Interviewer: An arginine on a helix of the target, arsenate reductase, is hydrogen-bonded by both chains of this antibody Fv. Residues are numbered sequentially along each chain, not by an antibody scheme.

The target is: MALTIWHNPRCSKSRATLALIEAAGIDPEVRRYLDDPPSPAELGATLEALGLQPWELARMGEPLAAELGLSDLRRDATARDEWIAILSANPRLIERPVVITGDGRAALGRPPENVAGLL

The starting design is: VH: EVQLVQSGAEVKKPGESLKISCKGSGYNFLFSFIGWVRQMPGKGLEWMGMISFYRSNKRYSPSFQGQVTISADKSITTAYLQWSSLKASDTAMYYCARIEYTPMAVVSDPWGQGTLVTVSS VL: DIVMTQTPLSSPVTLGQPASISCRSSQSVEDEDGGNYLSWLQQRPGQPPRLLIYKADERASGVPDRFSGSGAGTDFTLKISRVEAEDVGVYYCMQEKQYPFTFGGGTKVEIK

In silico complex, binder last:
Amino acid sequence: MALTIWHNPRCSKSRATLALIEAAGIDPEVRRYLDDPPSPAELGATLEALGLQPWELARMGEPLAAELGLSDLRRDATARDEWIAILSANPRLIERPVVITGDGRAALGRPPENVAGLL
Amino acid sequence: EVQLVQSGAEVKKPGESLKISCKGSGYNFLFSFIGWVRQMPGKGLEWMGMISFYRSNKRYSPSFQGQVTISADKSITTAYLQWSSLKASDTAMYYCARIEYTPMAVVSDPWGQGTLVTVSS
Amino acid sequence: DIVMTQTPLSSPVTLGQPASISCRSSQSVEDEDGGNYLSWLQQRPGQPPRLLIYKADERASGVPDRFSGSGAGTDFTLKISRVEAEDVGVYYCMQEKQYPFTFGGGTKVEIK
């Protein structure tokens, strides 16, 4: 089974999600998304697979979100591409871990058990 | 090479207005910030505020709120610090710095060369 | 506001000997994801500030390896392993964890 995790090893939920995947006997591709950020196209596809809007994947508690004024950015279809560009350029704003299957399903491992249905 | 070049020294009288500048080059500053720092004669460093070129979003340190105006022109990658009415106590060296948010840190580098503002009768 | 307290205020040092500067913050300058927002600046006489260390222990580009940072949470140290004449100046710690960003009061390093 092809499976990718957008992993932050300093994040407890990211570590716990990786551990669940490994306990299921899967050797996932581990993507260090902070060093290798997703492109806007990749984020768009991932958001559709997650069933999330980009502002729902944004870590709005991050100081950078406040400093860029993201609370004032519209959360509708007219701003979707702008949100995606922001997340792609500023990967610290992307909530983690994201788990993506080779057949195009995805889940956010918060809590880590959310990814169980992909396994 | 990333550089910040500030406008030249200013000698002003109390009550006059002033706008000083900080021009960035050698980098895409869209999601970076330019921060302003005051150093009064013989004193330490004080953050005044910062501005993003992304939609000109800005923050002021509380003691500087209402005392100065920070602005930017992203078409020329330039941030500004402005007084509507200078006081003698505004005599200081003013620095700008690029503030960059990395995944695990905030990095204030580089710094401009400084703009000396002297306000006296 | 996060208060940054530096000690000592003045550090006269014999050439070639080590110097150590302490910085304490009133609350943690780390986040839960391992981010660290403690930096050290050097200001030589008549010059602008220069970034030495960011993320508590990462040397900025072009900074000699005689400068090192350490610490975590609220307690941080800058060390100069062998002080050279060009190291004369004022050293500031600062935090960029939360706005307003704040500086320590500075430590003057001078040759005795």

What surrounds that arginine?

Designer: Target Arg92 lies beside a helical patch that includes Leu64, Glu67, Leu68 and Ile86, covered by the heavy chain. The light chain reaches nearby arginine-rich loops. Every structure and binding outcome here is computed, not measured. Each variant is made from the best design so far and compared with it.

Interviewer: Light-chain Gly35, in CDR-L1, has no steady contact with the target. How does tyrosine in its place look for binding?

Designer: Promising: predicted binding improves, and the change is kept. The tyrosine rests against target Arg10, which also gains a hydrogen bond from the light-chain Gly34 backbone. The salt bridge to target Arg59 passes from light-chain Asp33 to Glu32, and Asp33 no longer sits near the like charge of target Glu62. Both the added contact and the rearranged charges may help.

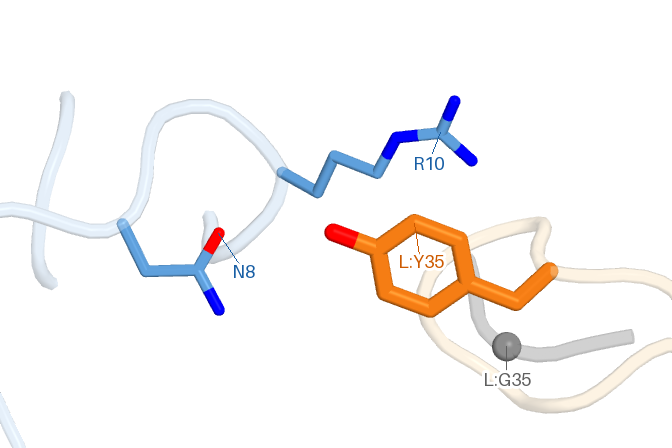
Tyrosine (orange) in place of light-chain Gly35 (gray), with target Asn8 and Arg10 (blue). Each close-up shows one of several predicted models, with close polar atoms joined by dashes; a bond that most other predictions lack is treated as absent in the text.

Interviewer: Heavy-chain Phe33, in CDR-H1, lies against target Leu64, Glu67 and Leu68. Does tyrosine in its place make a stronger binder or a weaker one?

Designer: A much weaker one is predicted, with no reliable bound arrangement. Tyrosine adds only a hydroxyl, so this spot probably lacks the room or a hydrogen-bond partner for it.

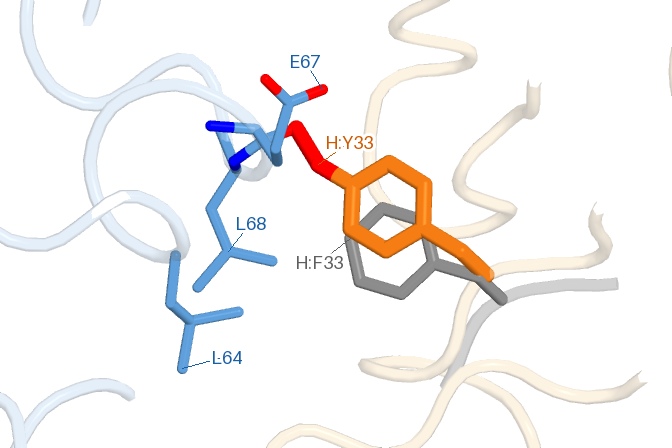
Tyrosine in place of heavy-chain Phe33, with target Leu64, Glu67 and Leu68.

Interviewer: Heavy-chain Pro103, in CDR-H3, touches target Leu34. Is aspartate in its place expected to enhance affinity or reduce it?

Designer: It is expected to reduce it. The aspartate sits near target Asp35, another negative charge, and light-chain Glu32 loses its salt bridge to target Arg59. Repulsion may contribute, as may the loss of proline's rigidity.

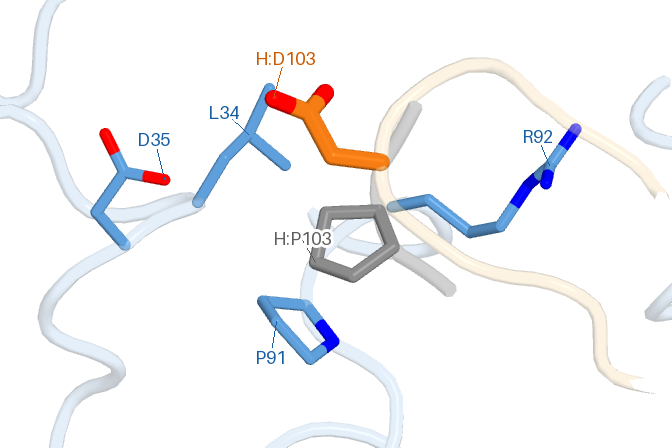
Aspartate in place of heavy-chain Pro103, with target Leu34 and Asp35.

Interviewer: Take valine in place of heavy-chain Phe33, on the leucine patch, with serine in place of heavy-chain Asn57, which grazes target Glu67, Leu68 and Gly69 from CDR-H2. Good or bad for binding?

Designer: Bad, by the prediction. Valine touches target Glu67 but neither leucine. The new serine hydrogen-bonds to the backbone of target Ala66, and heavy-chain Ser52 and Arg55 gain contacts. These gains may not repay the lost ring, though the two changes cannot be judged separately.

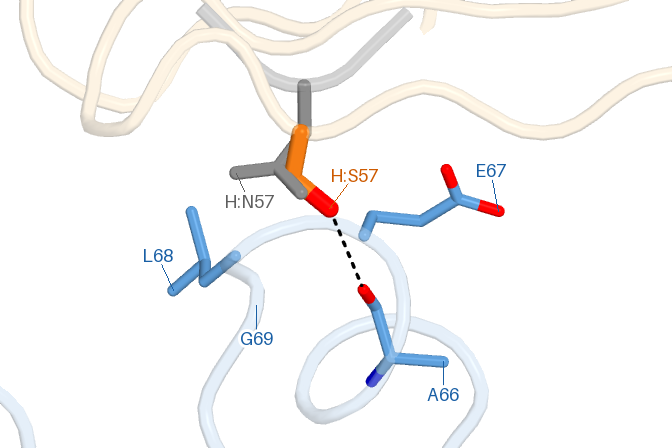
Serine in place of heavy-chain Asn57, with target Ala66, Glu67, Leu68 and Gly69.

Interviewer: Heavy-chain Tyr54, in CDR-H2, lies against target Leu68, Glu82 and Ile86 and hydrogen-bonds to Glu82. How does threonine in its place look, together with glutamate in place of light-chain Tyr35, the partner of target Arg10?

Designer: Poor; predicted binding deteriorates sharply. No trustworthy complex emerges. Threonine is probably too short to do the heavy-chain tyrosine's work, but either change could be responsible.

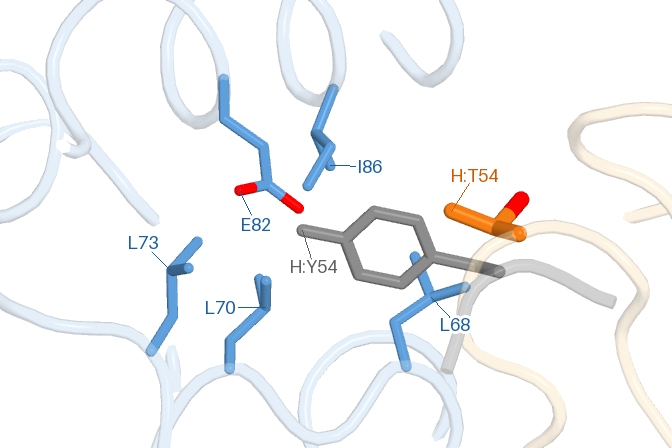
Threonine in place of heavy-chain Tyr54, with target Leu68, Glu82 and Ile86.

Interviewer: Heavy-chain Thr102, in CDR-H3, hydrogen-bonds to target Arg92 through its backbone. Is the variant with isoleucine in its place stronger or weaker?

Designer: Neither; it is predicted to bind about equally, so threonine stays. The same bond persists, which fits a contact that does not use the side chain.

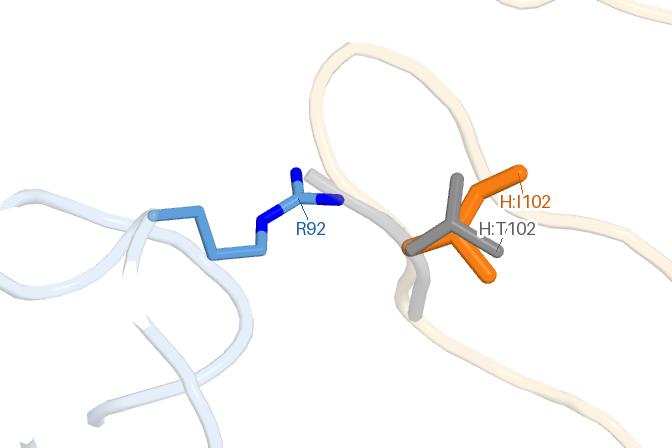
Isoleucine in place of heavy-chain Thr102, with target Arg92.

Interviewer: Heavy-chain Phe31, in CDR-H1, nestles among target Leu68, Ile86, Ala89 and Asn90. Should valine in its place raise affinity or lower it?

Designer: It is expected to lower it greatly, and the antibody's placement becomes uncertain. Valine is hydrophobic too, but probably cannot span the surface that the ring covers.

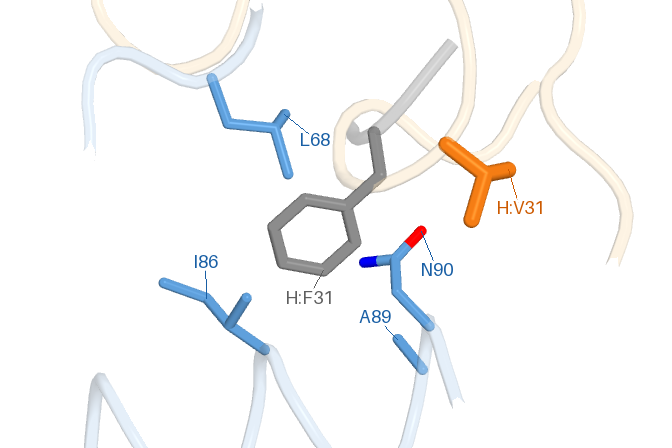
Valine in place of heavy-chain Phe31, with target Leu68, Ile86, Ala89 and Asn90.

Interviewer: Good or bad for binding: methionine in place of heavy-chain Pro103, against target Leu34?

Designer: Very bad, as modelled. Methionine touches target Leu34 and Asp35, and light-chain Tyr99 gains contact with target Glu67, so the contacts do not explain the loss. Since aspartate also does worse here, proline may be holding the loop in shape.

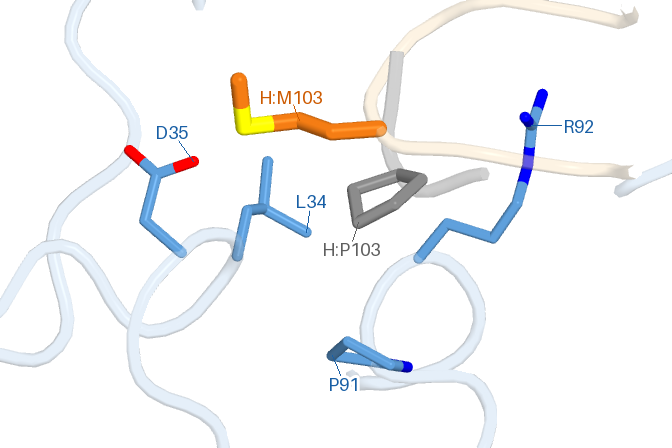
Methionine in place of heavy-chain Pro103, with target Leu34 and Asp35.

Interviewer: Heavy-chain Tyr101, in CDR-H3, leans on target Leu64 and Arg92. How does methionine in its place look?

Designer: Poor; computed binding falls steeply, leaving no dependable structure to inspect. A flat aromatic ring can lie against both leucine and arginine, and a flexible methionine is probably a weak substitute.

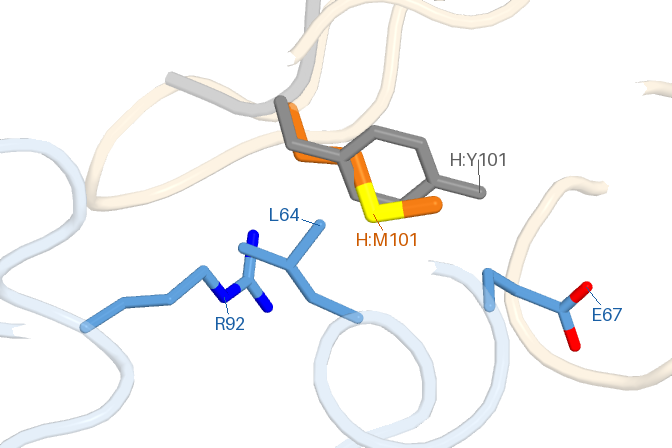
Methionine in place of heavy-chain Tyr101, with target Leu64, Glu67 and Arg92.

Interviewer: Consider leucine in place of heavy-chain Thr102, whose backbone bonds to target Arg92, with methionine in place of light-chain Tyr35, against target Arg10. Stronger or weaker?

Designer: Stronger in the prediction, and both changes are carried forward. Both contacts persist, and heavy-chain Met104 now meets target Leu34, although light-chain Gly34 loses its bond to target Arg10. CDR-H3 may settle more snugly, but neither change can take the credit alone.

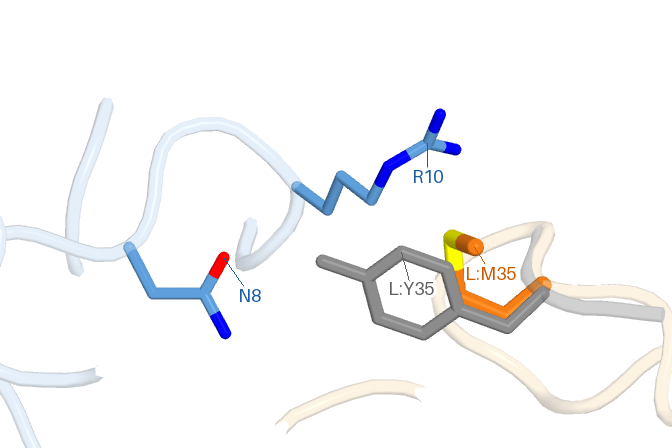
Methionine in place of light-chain Tyr35, with target Asn8 and Arg10.

Interviewer: Is histidine in place of heavy-chain Phe31, amid target Leu68, Ile86, Ala89 and Asn90, expected to enhance affinity or reduce it?

Designer: It is expected to reduce it severely, and no convincing binding mode appears. Histidine is aromatic, but smaller and more polar. Together with the valine result, that suggests a need for both size and hydrophobicity.

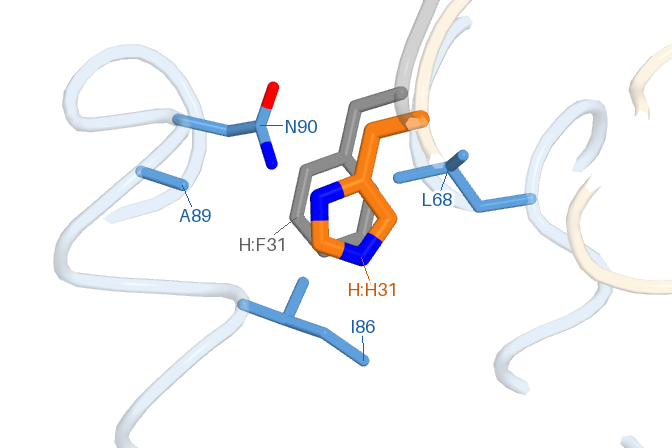
Histidine in place of heavy-chain Phe31, with target Leu68, Ile86, Ala89 and Asn90.

Interviewer: In CDR-H2, heavy-chain Ser52 skims target Glu67 and Leu68, while heavy-chain Asn57 rests on Leu68. Good or bad: tyrosine in place of Ser52, with serine in place of Asn57?

Designer: Very bad for predicted binding, and the complex cannot be modelled with confidence. The bulky tyrosine may crowd the interface, but the serine also appears in an earlier weaker variant and may share the blame.

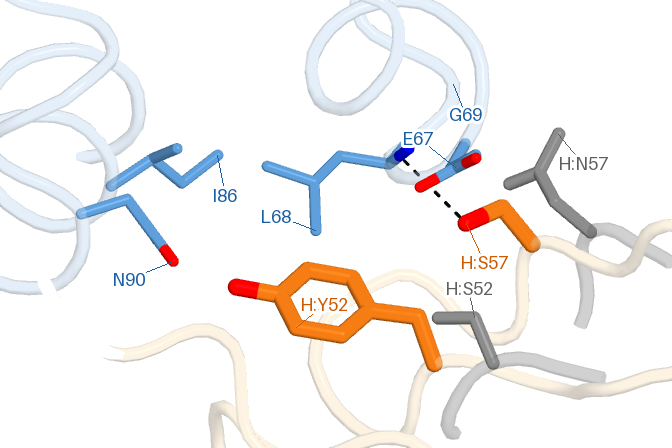
Serine in place of heavy-chain Asn57 and tyrosine in place of heavy-chain Ser52, with target Glu67, Leu68 and Gly69.

Interviewer: Light-chain Tyr99, in CDR-L3, makes no consistent contact with the target. How does valine in its place look?

Designer: Very promising: predicted binding improves greatly, making this the best design so far. Valine only brushes target Glu67, so direct contact does not explain the gain. Removing a bulky ring may let the neighbouring loops sit better around that glutamate.

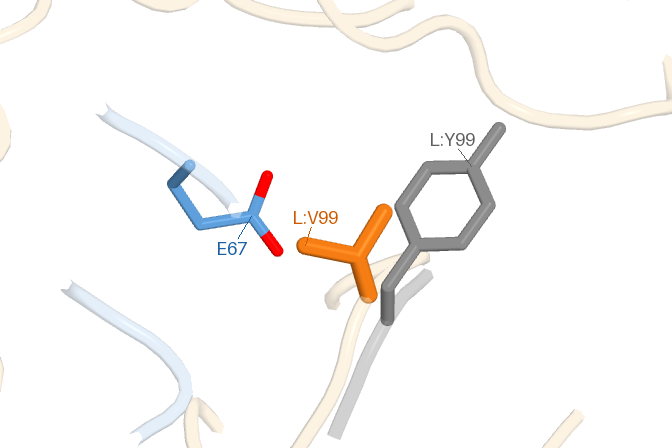
Valine in place of light-chain Tyr99, with target Glu67.

Interviewer: Heavy-chain Asn57 now hydrogen-bonds to the backbone of target Ala66 and Glu67 and touches Glu67 and Leu68. With histidine in its place, and tyrosine in place of light-chain Val99 beside target Glu67, is the binder stronger or weaker?

Designer: Much weaker, as computed. Histidine keeps the bond to target Ala66 and reaches Gly69, but loses the bond to Glu67, which the tyrosine only grazes. Undoing the valine change could account for the drop, so histidine's own effect is unclear.

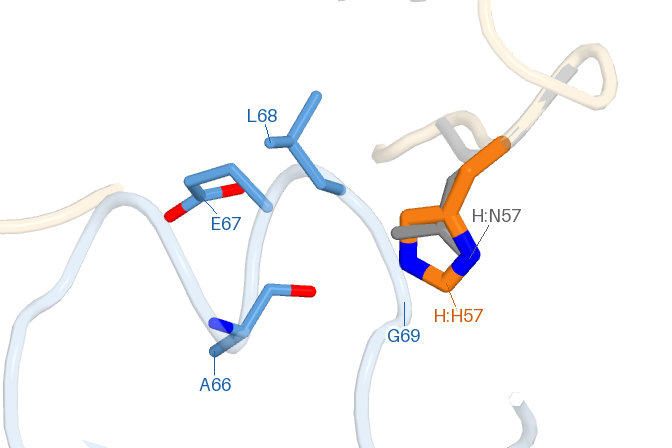
Histidine in place of heavy-chain Asn57, with target Ala66, Glu67, Leu68 and Gly69.

Interviewer: Heavy-chain Tyr54 meets target Leu68, Glu82 and Ile86, and heavy-chain Tyr101 meets target Leu64 and Arg92. With methionine in place of Tyr54 and glutamine in place of Tyr101, should affinity rise or fall?

Designer: It is expected to fall a long way, with no reliable complex. Both rings and the hydroxyl that bonds to target Glu82 are gone, and either change may be responsible.

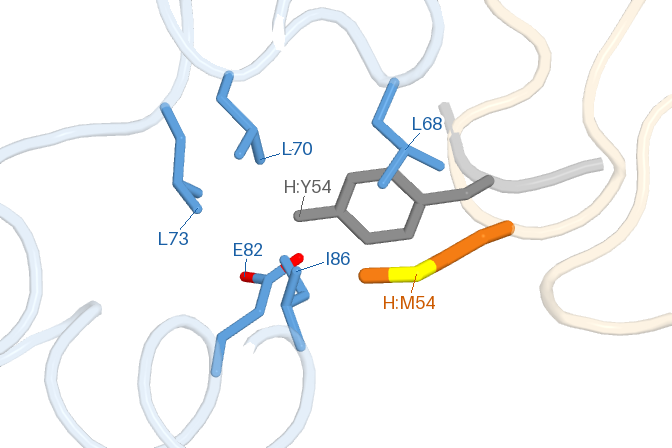
Methionine in place of heavy-chain Tyr54, with target Leu68, Glu82 and Ile86.

Interviewer: Take isoleucine in place of heavy-chain Phe31, among target Leu68, Ile86, Ala89 and Asn90, with tyrosine in place of heavy-chain Ala105, whose backbone bonds to target Arg92 from CDR-H3. Good or bad for binding?

Designer: Very bad, by the prediction. The backbone bond survives, but isoleucine reaches only target Ala89, and heavy-chain Tyr54 loses target Leu68. New contacts, including a salt bridge from heavy-chain Arg55 to target Glu82, apparently do not compensate. Thinner hydrophobic packing is a likely cause, though the new tyrosine may also cost something.

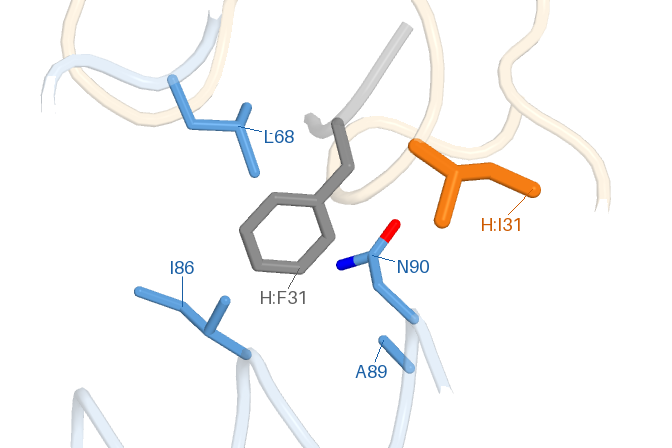
Isoleucine in place of heavy-chain Phe31, with target Leu68, Ile86, Ala89 and Asn90.

Interviewer: Which design comes out best overall?

Designer: The one with heavy-chain Leu102 and light-chain Met35 and Val99, predicted to bind far better than the start through a confidently modelled interface: VH: EVQLVQSGAEVKKPGESLKISCKGSGYNFLFSFIGWVRQMPGKGLEWMGMISFYRSNKRYSPSFQGQVTISADKSITTAYLQWSSLKASDTAMYYCARIEYLPMAVVSDPWGQGTLVTVSS VL: DIVMTQTPLSSPVTLGQPASISCRSSQSVEDEDGMNYLSWLQQRPGQPPRLLIYKADERASGVPDRFSGSGAGTDFTLKISRVEAEDVGVYYCMQEKQVPFTFGGGTKVEIK

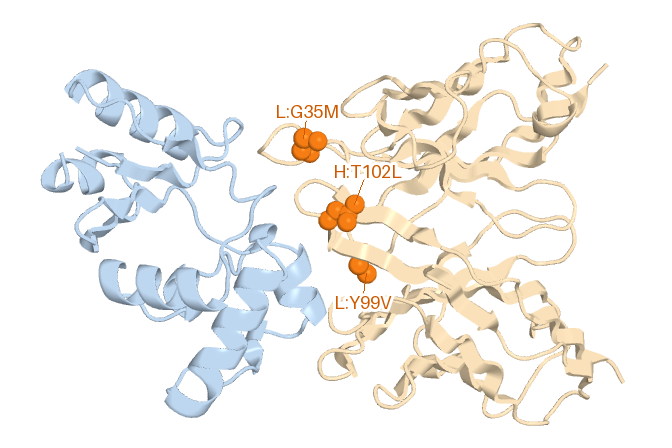
The final complex, with the target pale blue, the binder pale orange and side chains that differ from the start as orange spheres.

Interviewer: What does this target want from a binder?

Designer: The predictions favor heavy-chain aromatics covering the helical patch: phenylalanine at 31 and 33, and tyrosine at 54 and 101. They favor keeping heavy-chain Pro103, with heavy-chain Asn57 and Arg59 holding target Glu67 and the CDR-H3 backbone holding target Arg92. In the light chain, they favor methionine or tyrosine at 35 against target Arg10, and compact valine over tyrosine at 99. They argue against shrinking the heavy-chain aromatics, making the phenylalanines more polar or replacing the proline.